# An antibody Fv against an acyl carrier protein

Our target was an acyl carrier protein from Planctomycetota, a member of the family that shuttles growing acyl chains between enzymes. The site was a stretch of loops and short helical segments, mixing greasy side chains with polar and acidic ones.

The target sequence: MMADEIRQAVRTHLLEDVLAGEDPSNLTDDMPLRTSGIIDSMGVIRLTGFLEQRFGIRVEAHETGVENTDTVDAIVSFVESKAD

The starting Fv: VH: QVQLQQSGTELMRPGASVKISCKAFGYSFTFTHMNWMKQRPGQGLDWIGYILPLNGVTTNNRKFKGKATLTVDRSSSTAYMELSSLTSEDSAVYYCARQLPNTMSLDYWGQGTLVTVSA VL: DIVLTQSPTYLAVSLGQRATISCRASESVIYLGKNYMHWYQQKPGQPPKLLIYRASNLESGIPARFSGSGSRTDFTLTINPVETDDVATYYCQQNKLQTSTFGSGTKLEIK

A model of the two together, with the target as the first chain:
């Protein structure tokens, strides 16, 4: 399933980047990441680069708002919308 | 399992500073905001602010800016709140409470720390 | 700041009857399709206890006679039937966009 593949890749990226060393169960797919301060502006830049490289999509600056990047669920939905 | 244990009652003089603690047990301290609330006798709850232990970043109620300073010690899973320039208006019970990352609810609270500032 | 107005301030209810507590926000508490409004019970000498999170979700271990409803700006906590253990003060709290405010509280008594 495409969504499952996207979700696992995004979770792995976060757990290897800002959440390095944390139990994977502590990252729930509905928890706020940006508005909570877990990822900062540099974290968003790294996430964006990861998504472009991993999924072959182009992410424009105006698309990196909290509505597309604040949760794993939102990121997955965003990638799905770009992959069409 | 989840428990927040606060430091004991503080009897303070005006103008002093006090630092109270909230030690966390039984959950991942790093990614769970610790909130602080003030409650004067017979009064409602005032949100002071919160701190994310991951990076020490705080968000404070403007009402308490300059009054309350929030810090954490990740190695001991302990959150701290320092109240400065104490007045009788600071006499209250102070609570810590953890904020669940996804629901954002305050599901566990410390037992409270009474601070009394004598005239 | 989002102001939360609770009503009534005091509520006296007979055992076995329904208690209804209102919380109105000065602006919507919806973020990404969810209402960030929570309800707490506080008994004298105790810290508050979470009852309802995100408007309508019952916290684990809380009796089913507690329920929450509402959306956007208007929220209700319902206790049905009221029991003696429910004598307490009830607070609503919002934290949309990571800043919290509390309602002023509703004190429930048995008449």
């Amino acid at each position: 399933m495409m969504a499952d593949e996207i979700r696992q890749a995004v979770r792995t990226h976060l757990l290897e980047d800002v959440l390095a060393g944390e139990d994977p169960s502590n990252l729930t797919d509905d928890m706020p990441l940006r508005t909570s301060g877990i990822i900062d502006s540099m974290g968003v830049i790294r996430l964006t680069g990861f998504l472009e490289q991993r999924f072959g999509i182009r992410v424009e600056a105006h698309e990196t708002g909290v509505e597309n990047t604040d949760t794993v669920d939102a990121i997955v939905s965003f990638v799905e919308s770009k992959a069409d | 399992q989840v428990q927040l244990q606060q430091s004991g009652t503080e009897l303070m003089r005006p103008g002093a500073s006090v630092k109270i603690s909230c030690k966390a047990f039984g959950y991942s301290f790093t990614f769970t905001h610790m909130n602080w609330m003030k409650q004067r006798p017979g009064q409602g709850l005032d949100w002071i602010g919160y701190i994310l232990p991951l990076n020490g970043v705080t968000t404070n109620n403007r009402k308490f800016k300059g009054k309350a300073t929030l810090t954490v010690d990740r190695s001991s899973s302990t959150a701290y709140m320092e109240l400065s320039s104490l007045t009788s208006e600071d006499s209250a019970v102070y609570y810590c409470a953890r904020q669940l990352p996804n629901t954002m609810s305050l599901d566990y609270w410390g037992q409270g720390t009474l601070v009394t500032v004598s005239a | 700041d989002i102001v939360l107005t609770q009503s009534p301030t005091y509520l006296a209810v007979s055992l076995g009857q329904r208690a209804t507590i209102s919380c109105r926000a000065s602006e919507s508490v919806i973020y990404l399709g969810k209402n960030y409004m929570h309800w707490y019970q506080q008994k004298p000498g105790q810290p508050p206890k979470l009852l309802i999170y995100r408007a309508s979700n019952l916290e684990s271990g809380i009796p089913a006679r507690f329920s929450g409803s509402g959306s956007r700006t208007d929220f209700t906590l319902t206790i049905n039937p009221v029991e003696t253990d429910d004598v307490a003060t009830y607070y609503c709290q919002q934290n949309k966009l990571q800043t919290s405010t509390f309602g002023s509280g509703t004190k429930l008594e048995i008449k």

We number sequentially along each chain, rather than by an antibody scheme. Every structure and binding outcome here was computed, and nothing was measured.

At the outset, VH CDR-H1 reached the target's Leu19, Glu22 and Asn26, with VH His33 hydrogen-bonded to the backbone of target Ser36. CDR-H2 covered the target's Gly37 and Ile38, and CDR-H3 its Asp30 and Met31. VL met the target's Thr35, Ser36, Glu67 and Asp70. At each step, a script mutated the parent sequence, meaning the best design so far.

## CDR-H2 and its neighbouring loops

In step 1, the binder bearing VH Y50S + VH L52F + VL L32F was predicted to stick to the target far worse than the parent sequence. VH Tyr50 had grazed target Thr35, VH Leu52 had rested on target Ile38, and VL Leu32 on target Glu67. The variant had no reliable pose, so we could not tell whether the lost aromatic ring or either added one was responsible.

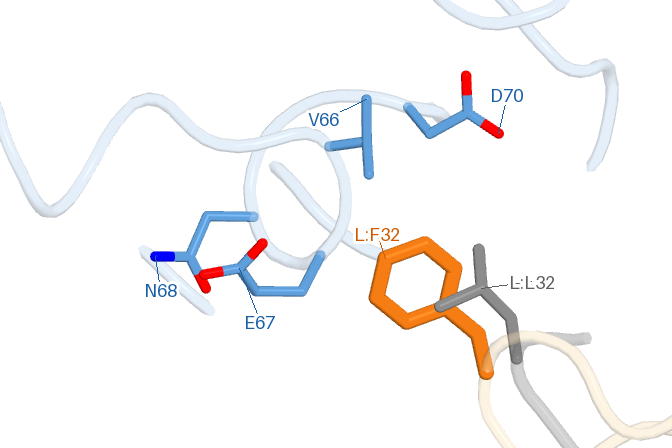
VL L32F beside target Val66, Glu67, Asn68 and Asp70, with the old side chain gray, the new one orange and target residues blue. Only one of the repeated predictions is pictured each time, with dashes for its possible hydrogen bonds; the text follows the consensus of the predictions, so the two can differ.

In step 2, VH V57L + VL S100A left the Fv a stronger predicted binder. VH Val57 had made no lasting contact, whereas the longer leucine just brushed target Gly37. VL position 100 stayed off the target. The extra reach may have helped, but the mutations came together, and both were carried forward.

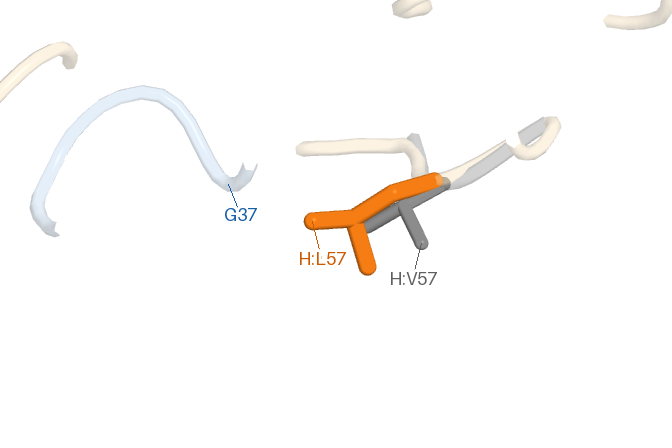
VH V57L beside target Gly37.

Step 3 set variant VH N102T against the target, for a large loss in predicted affinity. VH Asn102 had lain against target Asp30 and Met31, and with threonine the complex could not be placed with confidence. Perhaps branching close to the backbone disturbed CDR-H3 in this particular parent sequence. We kept the asparagine.

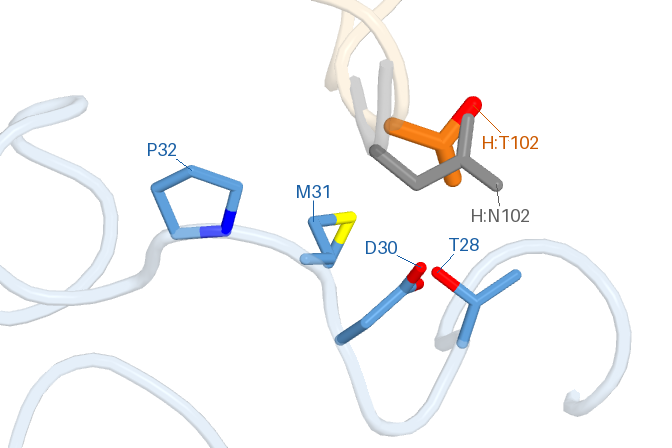
VH N102T with target Thr28, Asp30, Met31 and Pro32.

Introduced into the parent sequence in step 4, VH L52F produced a large loss in predicted binding. The leucine had nestled against target Gly37 and Ile38, while phenylalanine gave no trustworthy pose. Both are hydrophobic, so the likely problem was shape, a broad, rigid ring replacing a compact side chain. This mutation alone could have accounted for step 1.

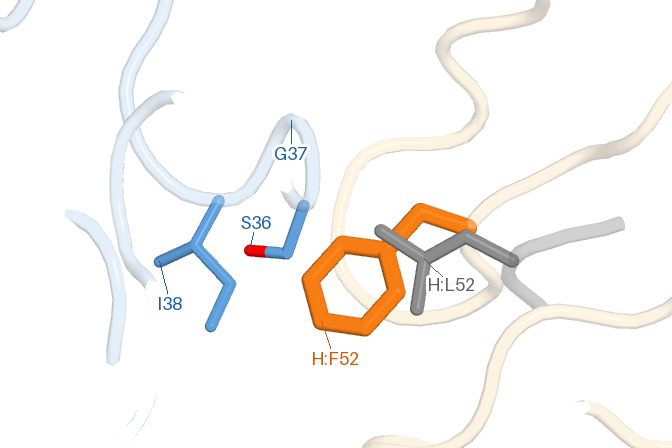
VH L52F with target Ser36, Gly37 and Ile38.

## CDR-H1, CDR-H2 and the VL contacts

With VH F31I + VH M34I + VL Q98M in step 5, the modelled association seemed to improve. VH Phe31 had covered target Leu19 and Glu22; the smaller isoleucine met Glu22 and Asn26 instead, and VH Thr30 gained a hydrogen bond to that glutamate. VL Met98 lay on target Thr35 and Ser36, as glutamine had, and VH position 34 made no steady contact.

Meanwhile, VH Asn102 let go of target Asp30, and VL Leu32 of target Glu67. CDR-H1 may have settled more comfortably, though no single mutation could be credited. All three entered the parent sequence.

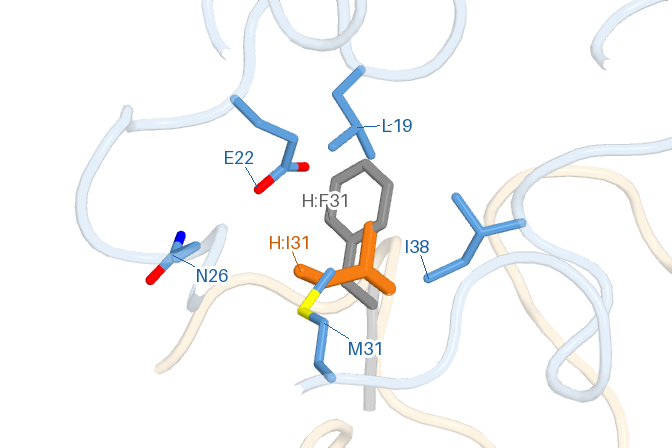
VH F31I with target Leu19, Glu22, Asn26, Met31 and Ile38.

In step 6, the binder bearing VH Y50D + VH L54F was expected to stick far worse than the parent sequence. VH Leu54 had sat on target Ile38, but phenylalanine moved to target Val18 and Leu19. VH Ser28 switched its hydrogen bond from target Glu22 to Asn26. Neither residue at VH position 50 held a contact, though aspartate brought negative charge toward an acidic protein. Either that charge or leaving Ile38 could have been costly.

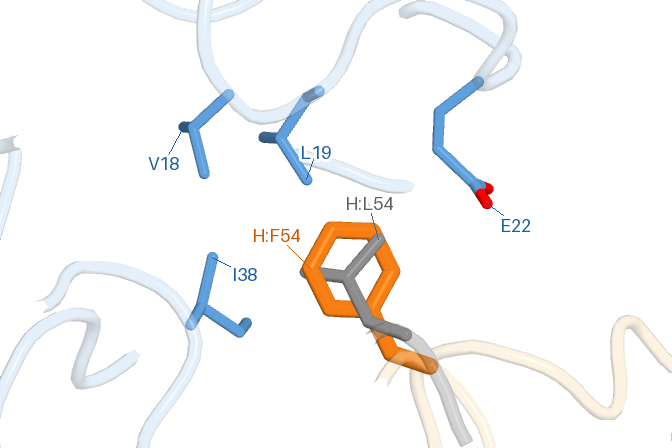
VH L54F with target Val18, Leu19, Glu22 and Ile38.

In step 7, VH N55K + VH L57K left the Fv a weaker predicted binder. VH Asn55 had hydrogen-bonded to the backbone of target Gly37, and VH Leu57 had leaned on the same glycine. Neither lysine found a steady partner. Contacts also vanished between VH Leu52 and target Gly37, VH Asn102 and target Met31, and VL Tyr31 and target Asp70. Glycine leaves its backbone exposed, which probably suited a short amide and a close hydrophobic neighbour better than long, charged chains.

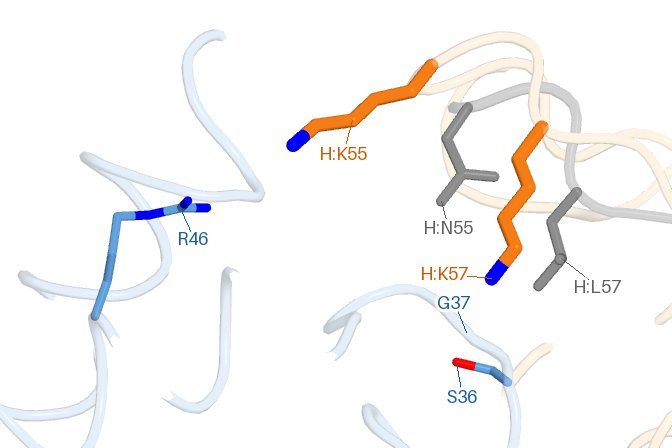
VH N55K + VH L57K with target Ser36, Gly37 and Arg46.

Step 8 gave us variant VH T32S + VH G56L, and a gain in computed affinity. Neither position held a target contact before or after. Elsewhere, VH Met104 came onto target Ser36, and VL Leu32 onto target Val66 and Asp70. VL Tyr31 lost its hydrogen bond and packing with that aspartate, and VH Leu52 left target Gly37. The effect was presumably indirect, through loop shape, and we kept both mutations.

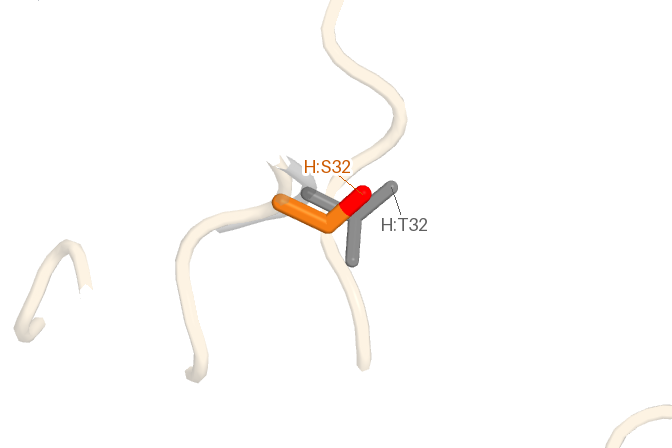
VH T32S, with no target residue near enough to draw.

Introduced in step 9, VH T30R + VH L54F + VH L57V produced a steep loss in predicted binding. VH Arg30 replaced threonine's hydrogen bond to target Glu22 with a salt bridge, and also bonded to the backbone of target Ala20. VH Phe54 touched target Leu19 as well as Ile38, while VH Val57 lost leucine's faint contact with target Ser36 and Gly37.

VL Tyr31 regained target Asp70, and VL Leu32 traded target Val66 for Glu67, but VH Leu52 came off target Ile38 and VH Met104 off target Ser36. The new polar contacts apparently could not make up for the disturbed packing.

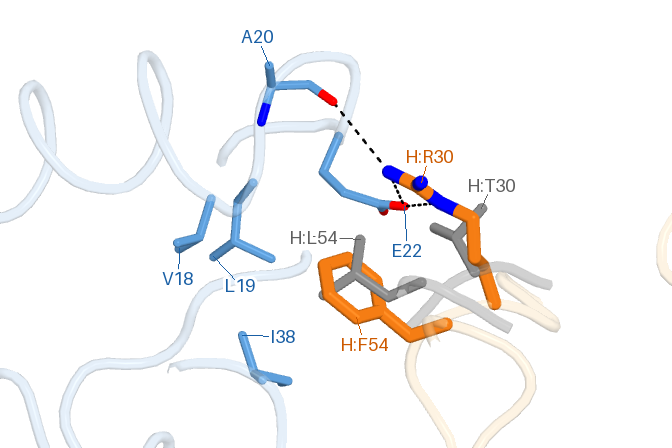
VH L54F and VH T30R with target Val18, Leu19, Ala20, Glu22 and Ile38.

With VH L52F + VL L32F in step 10, the modelled association seemed to deteriorate sharply. This time the rings had a pose: VH Phe52 added target Gly37 to leucine's contact with Ile38, and VL Phe32 added target Glu67 to Val66 and Asp70. VL Tyr31 recovered its bond to target Asp70, while VH Met104 lost target Ser36. These contacts hardly explained the drop, but step 4 made VH Phe52 the chief suspect.

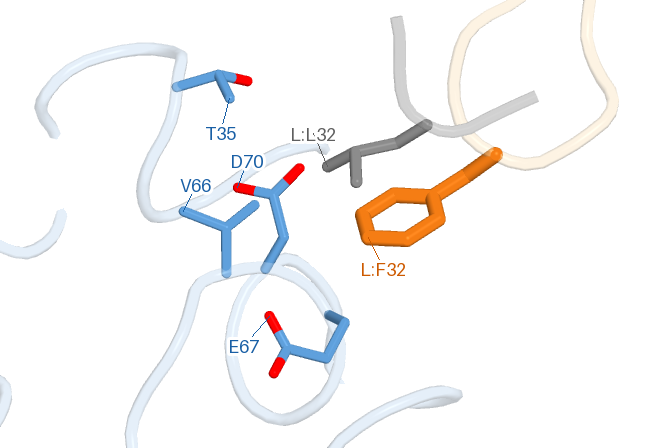
VL L32F with target Thr35, Val66, Glu67 and Asp70.

In step 11, the binder bearing VH I31V + VL L32Q was predicted to stick less well than the parent sequence. VH Val31 kept isoleucine's contacts with target Glu22 and Asn26, and VH Ser28 gained a hydrogen bond to that asparagine. But where VL Leu32 had pressed on target Val66 and Asp70, glutamine only skimmed them and Glu67. Both mutations removed hydrophobic surface, and the looser VL contact was the more visible cost.

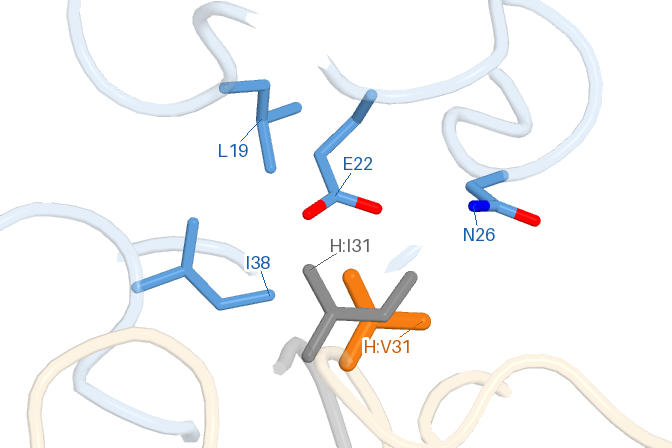
VH I31V with target Leu19, Glu22, Asn26 and Ile38.

## CDR-H3 and the flanking loops

In step 12, VH S28R + VH P101F left the Fv a much weaker predicted binder. VH Arg28 turned serine's hydrogen bond to target Glu22 into a salt bridge and reached the backbone of target Gly21. VH Phe101 lay on target Met31, as proline had. VL Tyr31 took over target Val66 from VL Leu32, and VH Met104 lost target Ser36. Proline restricts the backbone, so removing it may have loosened CDR-H3, though the arginine could also have contributed.

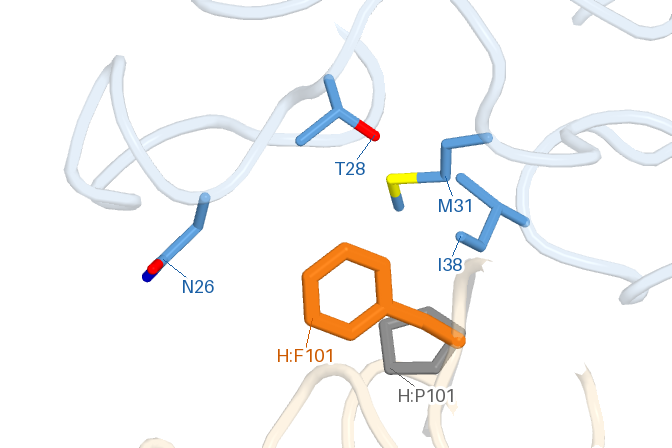
VH P101F with target Asn26, Thr28, Met31 and Ile38.

Step 13 put variant VH N102T + VL T99I against the target, for a gain in predicted affinity. VH Asn102 had by then only hovered near target Thr28, Asp30, Met31 and Pro32, whereas threonine settled on Met31, whose greasy side chain could suit its methyl group. VL position 99 stayed off the target, and VL Met98 lost target Ser36.

Remember that VH N102T alone had fared very poorly in step 3. Its effect may have depended on the intervening mutations, or VL T99I may have supplied the gain. Both joined the parent sequence.

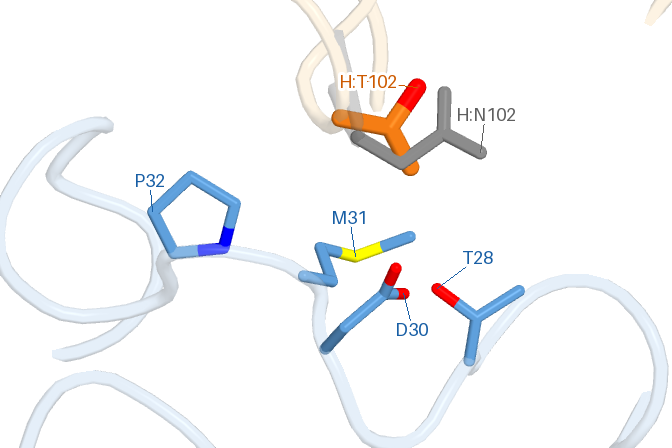
VH N102T with target Thr28, Asp30, Met31 and Pro32.

Introduced in step 14, VH P101Y + VL L32R produced a large loss in computed binding. VH Tyr101 kept proline's contact with target Met31, packed against target Asn26, and hydrogen-bonded to it, backbone included. VL Arg32 abandoned leucine's place on target Val66 and Asp70 for Glu67, bonding to its backbone. VL Met98 regained target Ser36, but VH Thr102 lost target Met31 and VH Met104 lost target Thr35. New hydrogen bonds seemed a poor exchange for the proline and leucine.

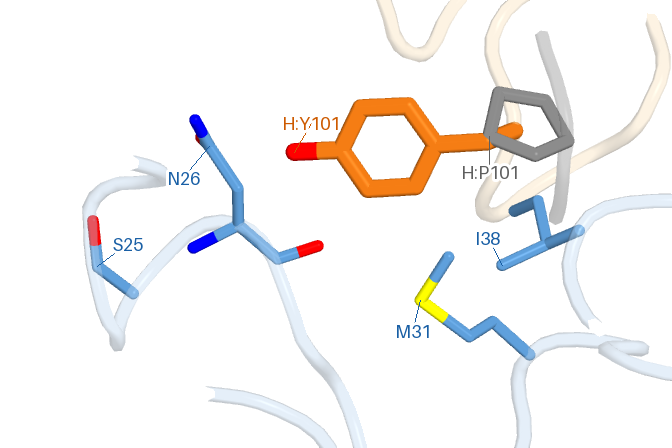
VH P101Y with target Ser25, Asn26, Met31 and Ile38.

With VH L100D in step 15, the modelled association seemed to improve. Neither leucine nor aspartate held a target contact. Nearby, though, VH Thr102 moved from target Met31 to Asp30 and hydrogen-bonded to target Thr28. VL Leu32 added target Glu67, and VH Met104 left target Thr35. Here a single mutation earned the credit, probably by adjusting how CDR-H3 sat, and we carried it forward.

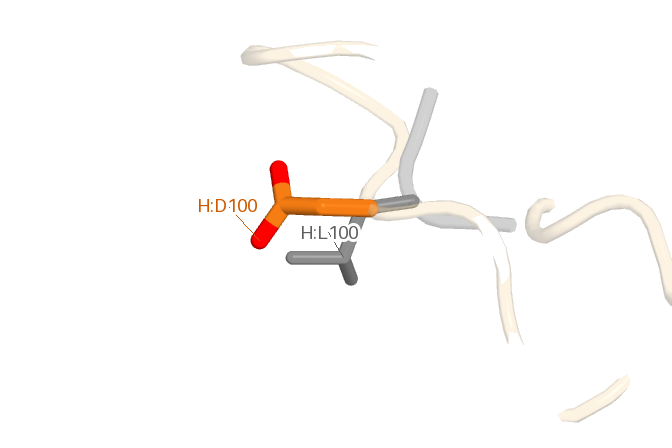
VH L100D, with no target residue near enough to draw.

In step 16, the binder bearing VH L54A + VL Y31L was expected to stick far worse than the parent sequence, which we retained. VH Leu54 had covered target Ile38, and VL Tyr31 had rested on target Thr35. No dependable pose emerged. Shrinking both side chains plausibly removed support on either side of the site, but we could not apportion the loss.

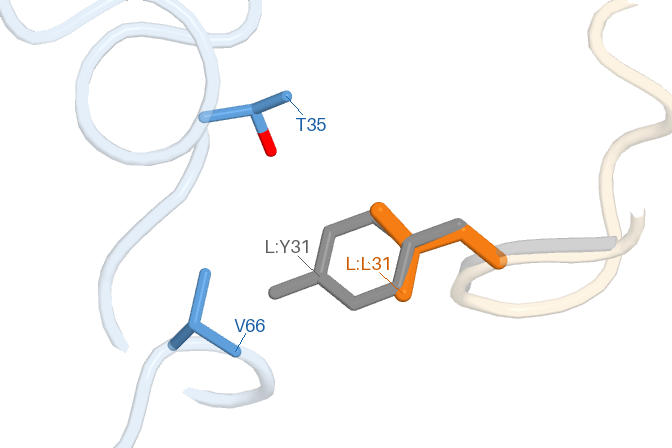
VL Y31L laid onto the earlier design's pose, with target Thr35 and Val66.

## The whole interface

The best design came from step 15, with a confidently modelled interface and far better predicted binding than the start. It carried VH F31I + T32S + M34I + G56L + V57L + L100D + N102T, and VL Q98M + T99I + S100A.

Its sequence: VH: QVQLQQSGTELMRPGASVKISCKAFGYSFTISHINWMKQRPGQGLDWIGYILPLNLLTTNNRKFKGKATLTVDRSSSTAYMELSSLTSEDSAVYYCARQDPTTMSLDYWGQGTLVTVSA VL: DIVLTQSPTYLAVSLGQRATISCRASESVIYLGKNYMHWYQQKPGQPPKLLIYRASNLESGIPARFSGSGSRTDFTLTINPVETDDVATYYCQQNKLMIATFGSGTKLEIK

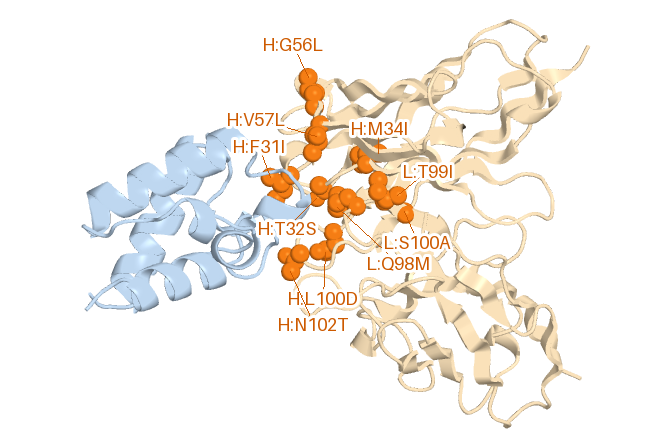
The final complex, with the target pale blue, the binder pale orange and side chains that differ from the start as orange spheres.

So what did this target want? Around its Gly37 and Ile38, the predictions favored leucines at VH positions 52, 54 and 57, with VH Asn55 bonding to the backbone. Its Glu22 suited the small hydroxyl side chains of VH Ser28 and Thr30, beside a hydrophobic VH Ile31. VH His33, never varied, held the backbone of target Ser36.

In CDR-H3, they favored VH Pro101 on target Met31 and, in the later parent sequences, VH Thr102 by target Thr28 and Asp30, with VH Asp100 apparently helping indirectly. VH Met104 covered target Pro32 and Ser36. On the VL side, the favored design placed Tyr31 and Met98 against target Thr35, and Leu32 against target Val66, Glu67 and Asp70.

The clearest thing to avoid was phenylalanine at VH position 52. Aromatic rings at VH positions 54 and 101, and added arginines or lysines, also appeared only in variants with weaker predicted binding, though always alongside other mutations. Even on this acidic target, the predictions favored snug packing and short hydrogen-bonding side chains over extra bulk or new salt bridges.